# Fitting a nanobody to an Imm32 family immunity protein

A protein surface that mixes charged and greasy side chains poses a chemical problem: a binder must cover the nonpolar patches while replacing the water it strips from nearby polar groups. The target here, an Imm32 family immunity protein from Brevundimonas sp., presented such a surface, largely on helices and loops.

Target sequence: MPAATPEDQKAVSEIYDALWALVDRRTQPEQFPEFVATRHHENAVELAGNTDGLLLLAAYALRTAMAKHEGYHEHIDEVAFAKAGSVSVIISRL

Starting nanobody (VHH): QVQLQESGGGVVGPGGSLRLACAFSGRFARNYTIAWFRQTPGEERDFVAAIDSNGRDTSYGDFVEGRFTITRDNAKNTVNLQMNFLKPEDTADYYCAAAYQLESLDKIAYWGQGTQVTVSS

Structure prediction before any mutation:
Amino acid sequence: MPAATPEDQKAVSEIYDALWALVDRRTQPEQFPEFVATRHHENAVELAGNTDGLLLLAAYALRTAMAKHEGYHEHIDEVAFAKAGSVSVIISRL
Amino acid sequence: QVQLQESGGGVVGPGGSLRLACAFSGRFARNYTIAWFRQTPGEERDFVAAIDSNGRDTSYGDFVEGRFTITRDNAKNTVNLQMNFLKPEDTADYYCAAAYQLESLDKIAYWGQGTQVTVSS
């Protein structure tokens, strides 16, 4: 996590742990994550999901932001948590 | 919920080798850092080794001294601990554990049941 103080690094890490703990304890059927990425004609991408799908997207983004290595990436597709028919999403650390 | 099941423990002579396996399953289990801890009676659990969710980053306890190697195969939902040059001091119950990240091994979310390793002199 470049340019961050040790205090900032610890804070981001604690946010990640709390977010994941929240996702982990949400086990009701309506809390099953739903996420779909759609490419539109206007050269736009829509990222749509229920609450739990969006929480997972945030967790993946935080994990990528904390990565030690330039070029680290995460895939969001049907193997992860995206619905069938979603375009594949890659979140990368520059 | 994540379930963790250890296997591969046993009895071996000093200088010998054992390979422990941790089978993990459950919702989002592939997203967890998997760690090994060990415990002798009357003592607290000691950190042995950990590997992050994608298998790229690892950490080892100081007493390992290059003798153990942790590996991860997400296709098989397993983490393995190869233990070489075993000493009597390595005798303990070995536990697989799941944490949210390598930086949070002080906050274990799930524990396995343990597997006994005995190094008899």

All structures and binding effects below came from computational prediction, not from laboratory measurement. Residues are numbered sequentially along each chain, rather than by an antibody scheme. Each mutant was made from, and compared with, the best design so far, called the incumbent.

## 1. Y100R

Y100R left the binder's predicted hold on the target far looser than the incumbent's. In CDR3, Y100 had rested against D17, W20 and A21 of a target helix. With arginine, no reliable complex was obtained. A positive charge might seem suited to an aspartate, but the broad ring probably mattered more.

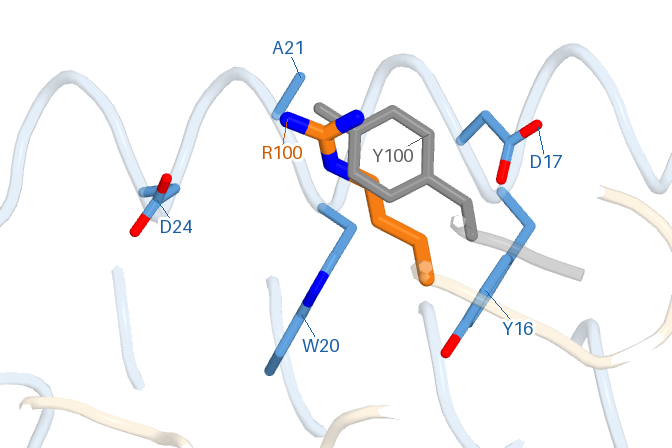
Y100R near target D17, W20, A21 and D24, with the old side chain gray, the new one orange and target residues blue. The close-ups each come from a single predicted structure, whose polar contacts are dashed; the text goes by what most predictions agree on, which may be fewer bonds.

## 2. Y32W

Against the incumbent, the Y32W mutant lost on predicted affinity. The CDR1 tyrosine had hydrogen-bonded to target D24, whereas tryptophan only lay against it. Binder R27 and N54 also lost hydrogen bonds. The larger ring apparently could not substitute for a hydroxyl placed beside the carboxylate.

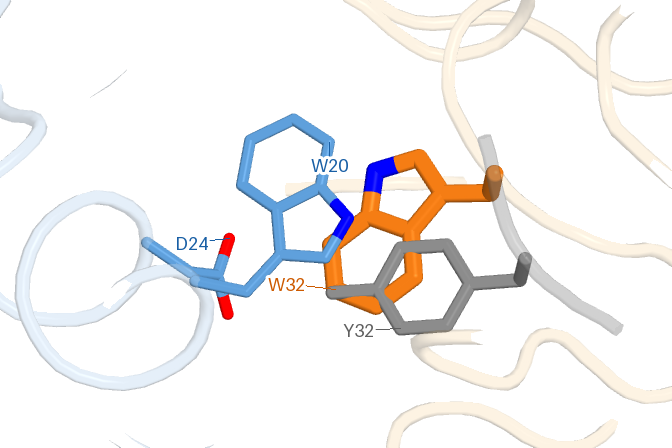
Y32W beside target W20 and D24.

## 3. Q101N

Here Q101N lowered predicted binding sharply. Q101, in CDR3, had hydrogen-bonded to target D17 and to both the side chain and backbone of S13, while leaning on Y16. Asparagine carries the same amide on a shorter arm, but the mutant's placement was too uncertain to show whether reach was the problem.

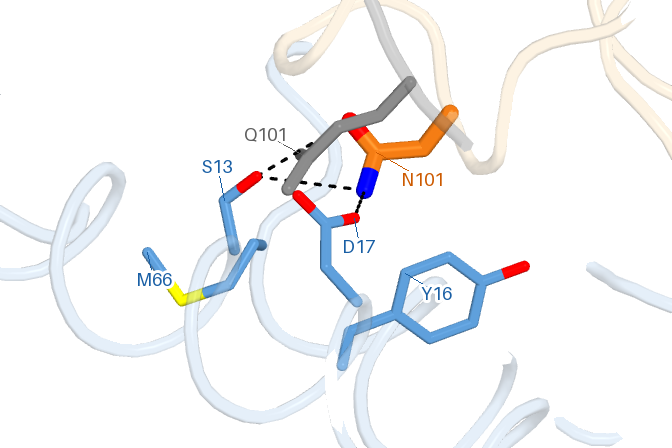
Q101N among target S13, Y16, D17 and M66.

## 4. Y100F and Y110K

Together, Y100F and Y110K in CDR3 strongly disfavored binding in the model. Y100 had covered target D17, W20 and A21, and Y110 had both touched and hydrogen-bonded to target D24. The replacements removed a hydroxyl at one position and traded a ring for a charge at the other. No dependable arrangement emerged, and neither could be blamed individually.

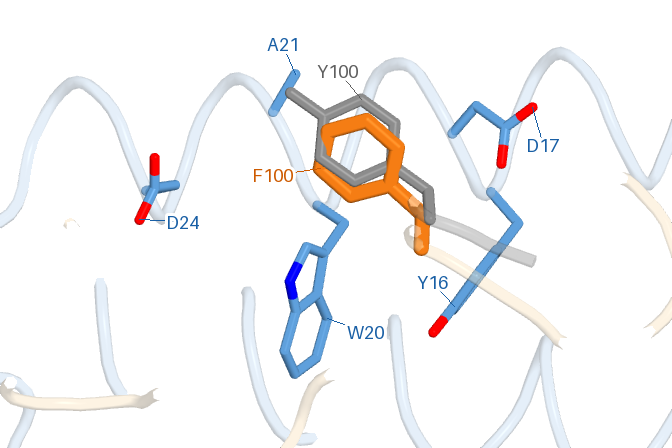
Y100F near target Y16, D17, W20, A21 and D24.

## 5. R56G and Q101N

Predicted binding after R56G and Q101N was on par with that of the incumbent, which was retained. In CDR2, glycine gave up the arginine's contact with target Y72. N101 lost the bond to the target's S13 backbone, but still hydrogen-bonded to S13 and D17 and touched Y16 and M66. Binder S104 gained a bond to S13 as well.

Asparagine could therefore fit in this setting. The contacts did not explain why adding R56G erased the penalty seen in mutant 3.

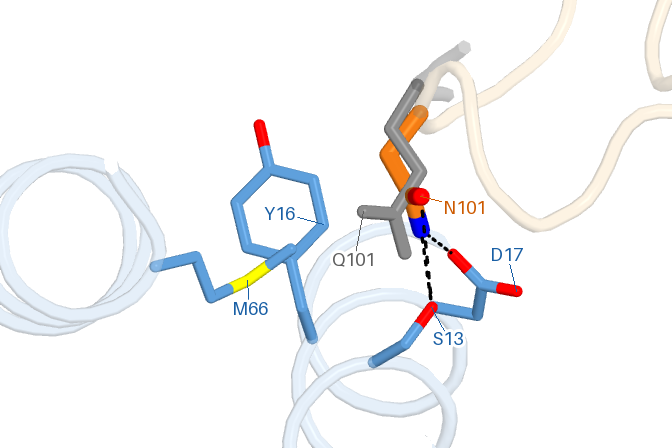
Q101N, from the double mutant, with target S13, Y16, D17 and M66.

## 6. S104T

Given S104T, predicted binding stayed level, and the incumbent stood. Threonine preserved this CDR3 position's hydrogen bond to target D17 and added some packing against it. The shared hydroxyl seemed to be the useful part, with the extra methyl merely tolerated.

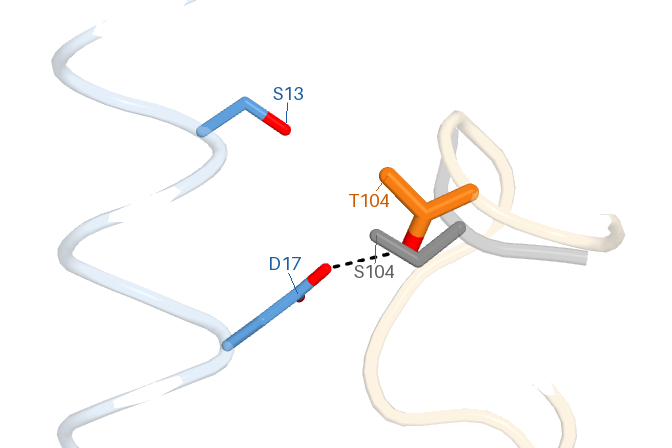
S104T beside target S13 and D17.

## 7. S53Y

S53Y left the modelled grip on the target much weaker. The small CDR2 serine had only grazed target R63, and the tyrosine mutant found no convincing binding geometry. A long, rigid phenol may have been too large for the space.

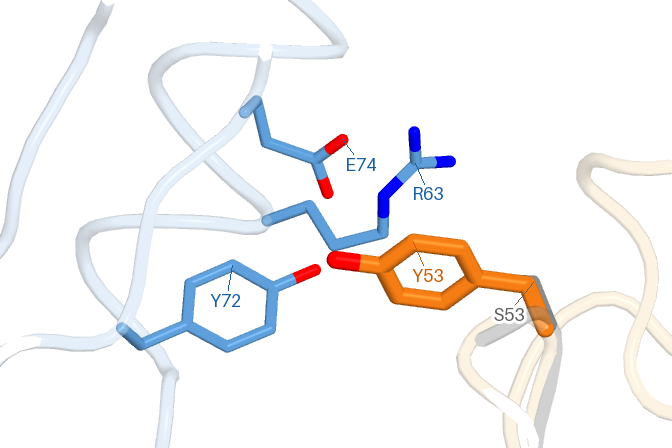
S53Y, laid onto the earlier design's pose, near target R63, Y72 and E74.

## 8. N54R

The N54R mutant fell behind the incumbent on predicted affinity. The CDR2 asparagine had hydrogen-bonded to Y72 on a target strand. Arginine lay against Y72 and E74 without forming a salt bridge, and binder F28 lost contact with target V23. Proximity to an acid apparently did not repay these losses.

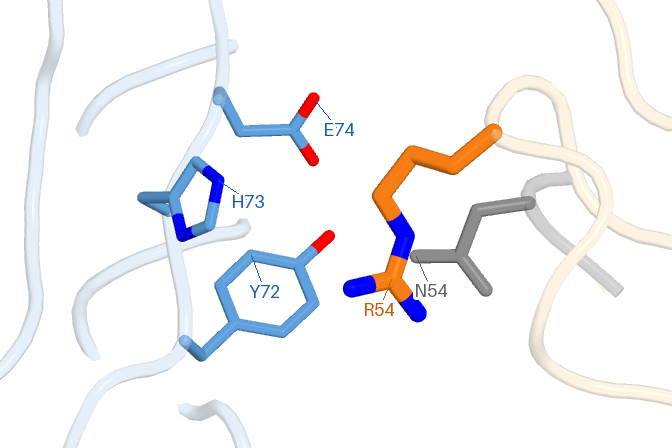
N54R against target Y72, H73 and E74.

## 9. R27F

Here R27F raised predicted binding, and the mutant became the incumbent. The CDR1 arginine had hydrogen-bonded to the target backbone at R26 and Q31. Phenylalanine instead nestled against target F32 and F81, while neighboring binder F28 gained contacts with target D24 and T27. Burying a ring among aromatic side chains was probably worth more than loop hydrogen bonds that water could also supply.

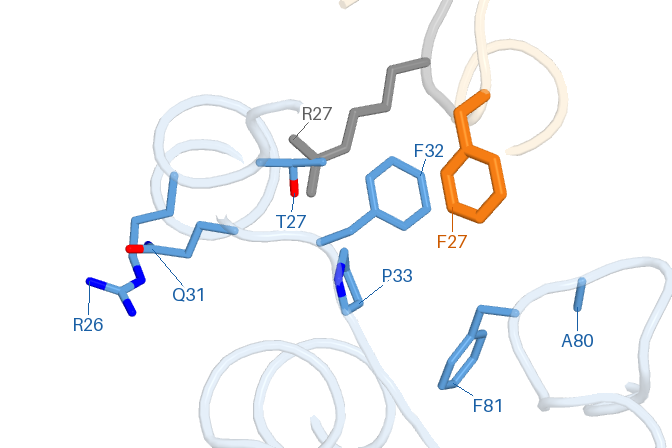
R27F with target R26, Q31, F32 and F81.

## 10. S53H

S53H in CDR2 favored binding in the model and was carried forward. Where serine had scarcely reached target R63, histidine lay against it and hydrogen-bonded to target R63, Y72 and E74. Imidazole can both donate and accept hydrogen bonds. It plausibly spanned a gap that serine left open, without the length of the tyrosine in mutant 7.

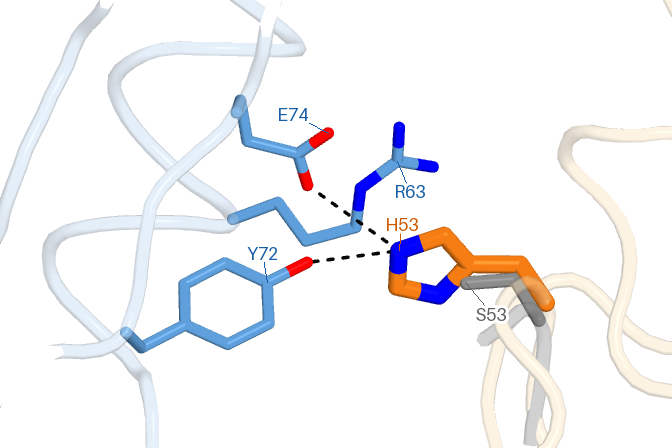
S53H among target R63, Y72 and E74.

## 11. F28L and R56G

Predicted binding after F28L and R56G was better than the incumbent's, so both replacements were kept. In CDR1, leucine retained the phenylalanine's contacts with target V23, D24 and L56, but not T27. Glycine removed the contact that binder R56 had by then made with target H69.

Elsewhere, binder F27 reached target L56 and binder Y100 gained a hydrogen bond to target D24. A smaller residue at 28 may have let its neighbors settle, but the gain could not be assigned to either replacement alone.

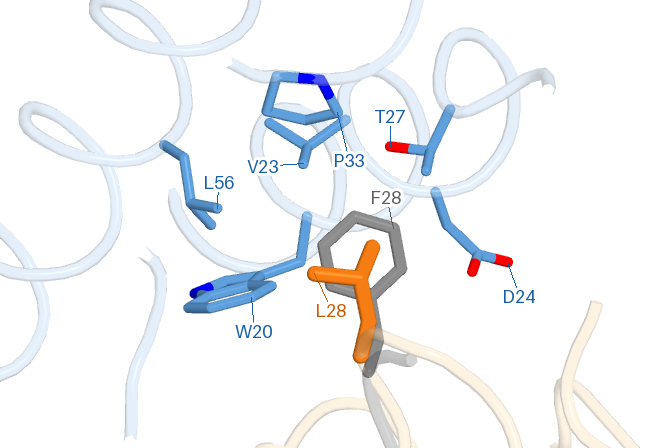
F28L, from the double mutant, near target V23, D24, T27 and L56.

## 12. Q101L

Given Q101L, predicted binding dropped steeply. Leucine touched target S13, Y16 and M66 but could make none of glutamine's hydrogen bonds to S13 and D17. Contacts from binder F27 and L28 were also lost. The position appeared to need a polar tip, although the mixed results with asparagine showed that an amide was no guarantee.

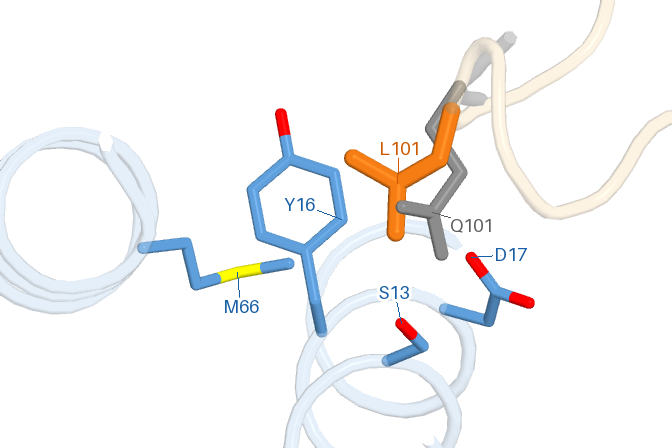
Q101L among target S13, Y16, D17 and M66.

## 13. H53P

H53P left the predicted hold far looser than the incumbent's. In the incumbent, histidine hydrogen-bonded to target R63 and Y72, whereas proline only brushed R63. Binder F27 also slipped from target L56 and F81. Proline has no polar side-chain group and restricts the backbone, and either property could have contributed.

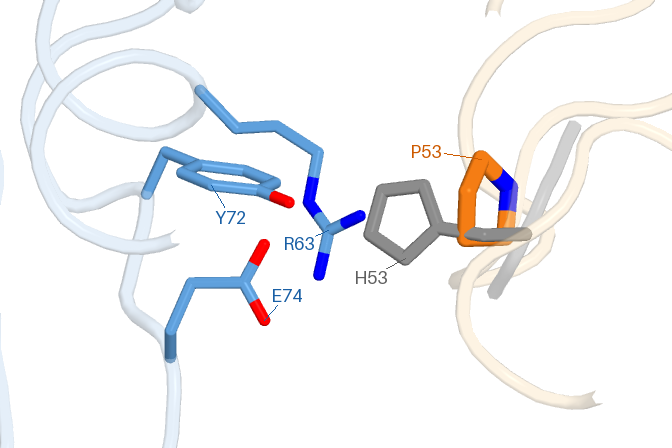
H53P near target R63, Y72 and E74.

## 14. H53P and Q101N

Against the incumbent, the mutant with H53P and Q101N lost heavily on predicted affinity. Proline rested on target R63 without histidine's hydrogen bonds. N101 kept a bond to target S13 and contact with Y16, but lost the bonds to D17 and the S13 backbone. Since H53P alone had been very costly, the asparagine's share was unclear. This background did contain G56, so that glycine was not a general rescue.

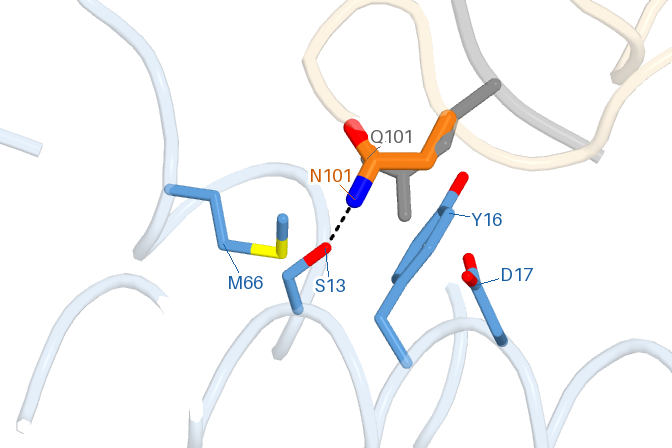
Q101N, from the double mutant, beside target S13, Y16, D17 and M66.

## 15. N31W

Here N31W greatly lowered predicted binding. The CDR1 asparagine had touched target W20 and Y60 while hydrogen-bonding to Y60 and R63. Tryptophan kept the aromatic contacts and reached target A80, but those bonds vanished, and binder F27 lost target L56 and F81. The bulky indole probably both left polar groups unsatisfied and displaced its own loop.

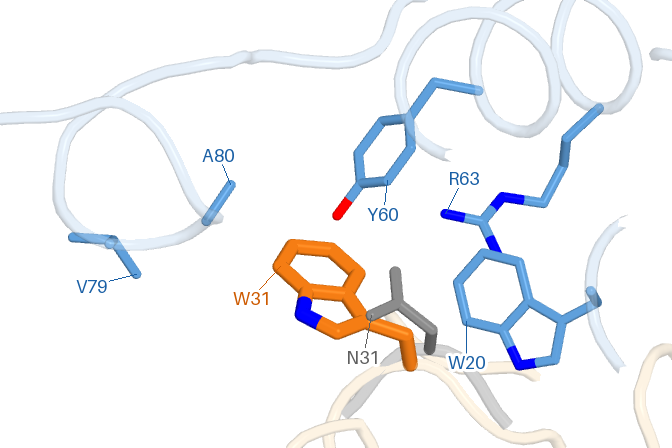
N31W among target W20, Y60, R63 and A80.

## 16. F27L and D57G

F27L in CDR1 and D57G in CDR2 together disfavored predicted binding. Leucine kept contact with target T27 and F32 but missed P33, L56 and F81, which phenylalanine had reached. Glycine abolished the salt bridge from binder D57 to target K68. Either loss could have accounted for the decline, and this mutant did not separate them.

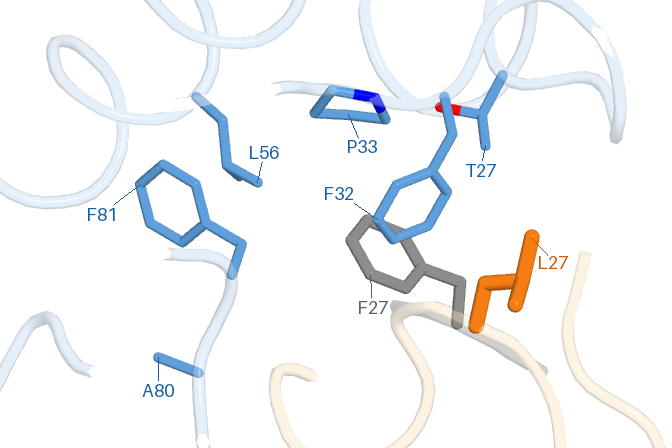
F27L, from the double mutant, near target T27, F32, P33, L56 and F81.

## The resulting design

The best design overall was mutant 11, carrying R27F, F28L, S53H and R56G. Its interface was modelled with confidence, and it was predicted to bind far better than the starting nanobody.

Its sequence: QVQLQESGGGVVGPGGSLRLACAFSGFLARNYTIAWFRQTPGEERDFVAAIDHNGGDTSYGDFVEGRFTITRDNAKNTVNLQMNFLKPEDTADYYCAAAYQLESLDKIAYWGQGTQVTVSS

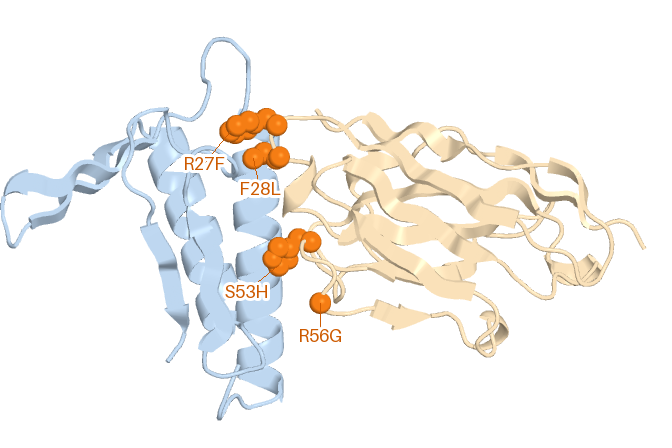
The whole final complex, with the target pale blue, the binder pale orange and side chains that differ from the start as orange spheres.

## What this target wanted from a binder

The predictions favored nonpolar packing at one end of CDR1: phenylalanine at binder position 27 against target F32, P33, L56 and F81, with leucine at 28 beside target V23 and L56. Around target Y60, R63 and Y72, they favored compact hydrogen-bonding side chains, namely binder N31 and H53, with asparagine preferred to arginine at 54. Binder D57 paired with target K68, though its value was never isolated, and position 56 could do without a side chain.

Along the target's acidic helix, binder tyrosines at 32, 100 and 110 supplied rings for packing and hydroxyls for target D24. Target D17 was met by binder Q101, a small hydroxyl side chain at 104, and the charge of K107.

The predictions argued against tryptophan at binder positions 31 and 32, tyrosine or proline at 53, arginine at 100, and leucine at 101, where even asparagine was unreliable. Overall, they favored adding a ring where it met nonpolar partners, and preserving well-placed hydrogen bonds over adding bulk or charge.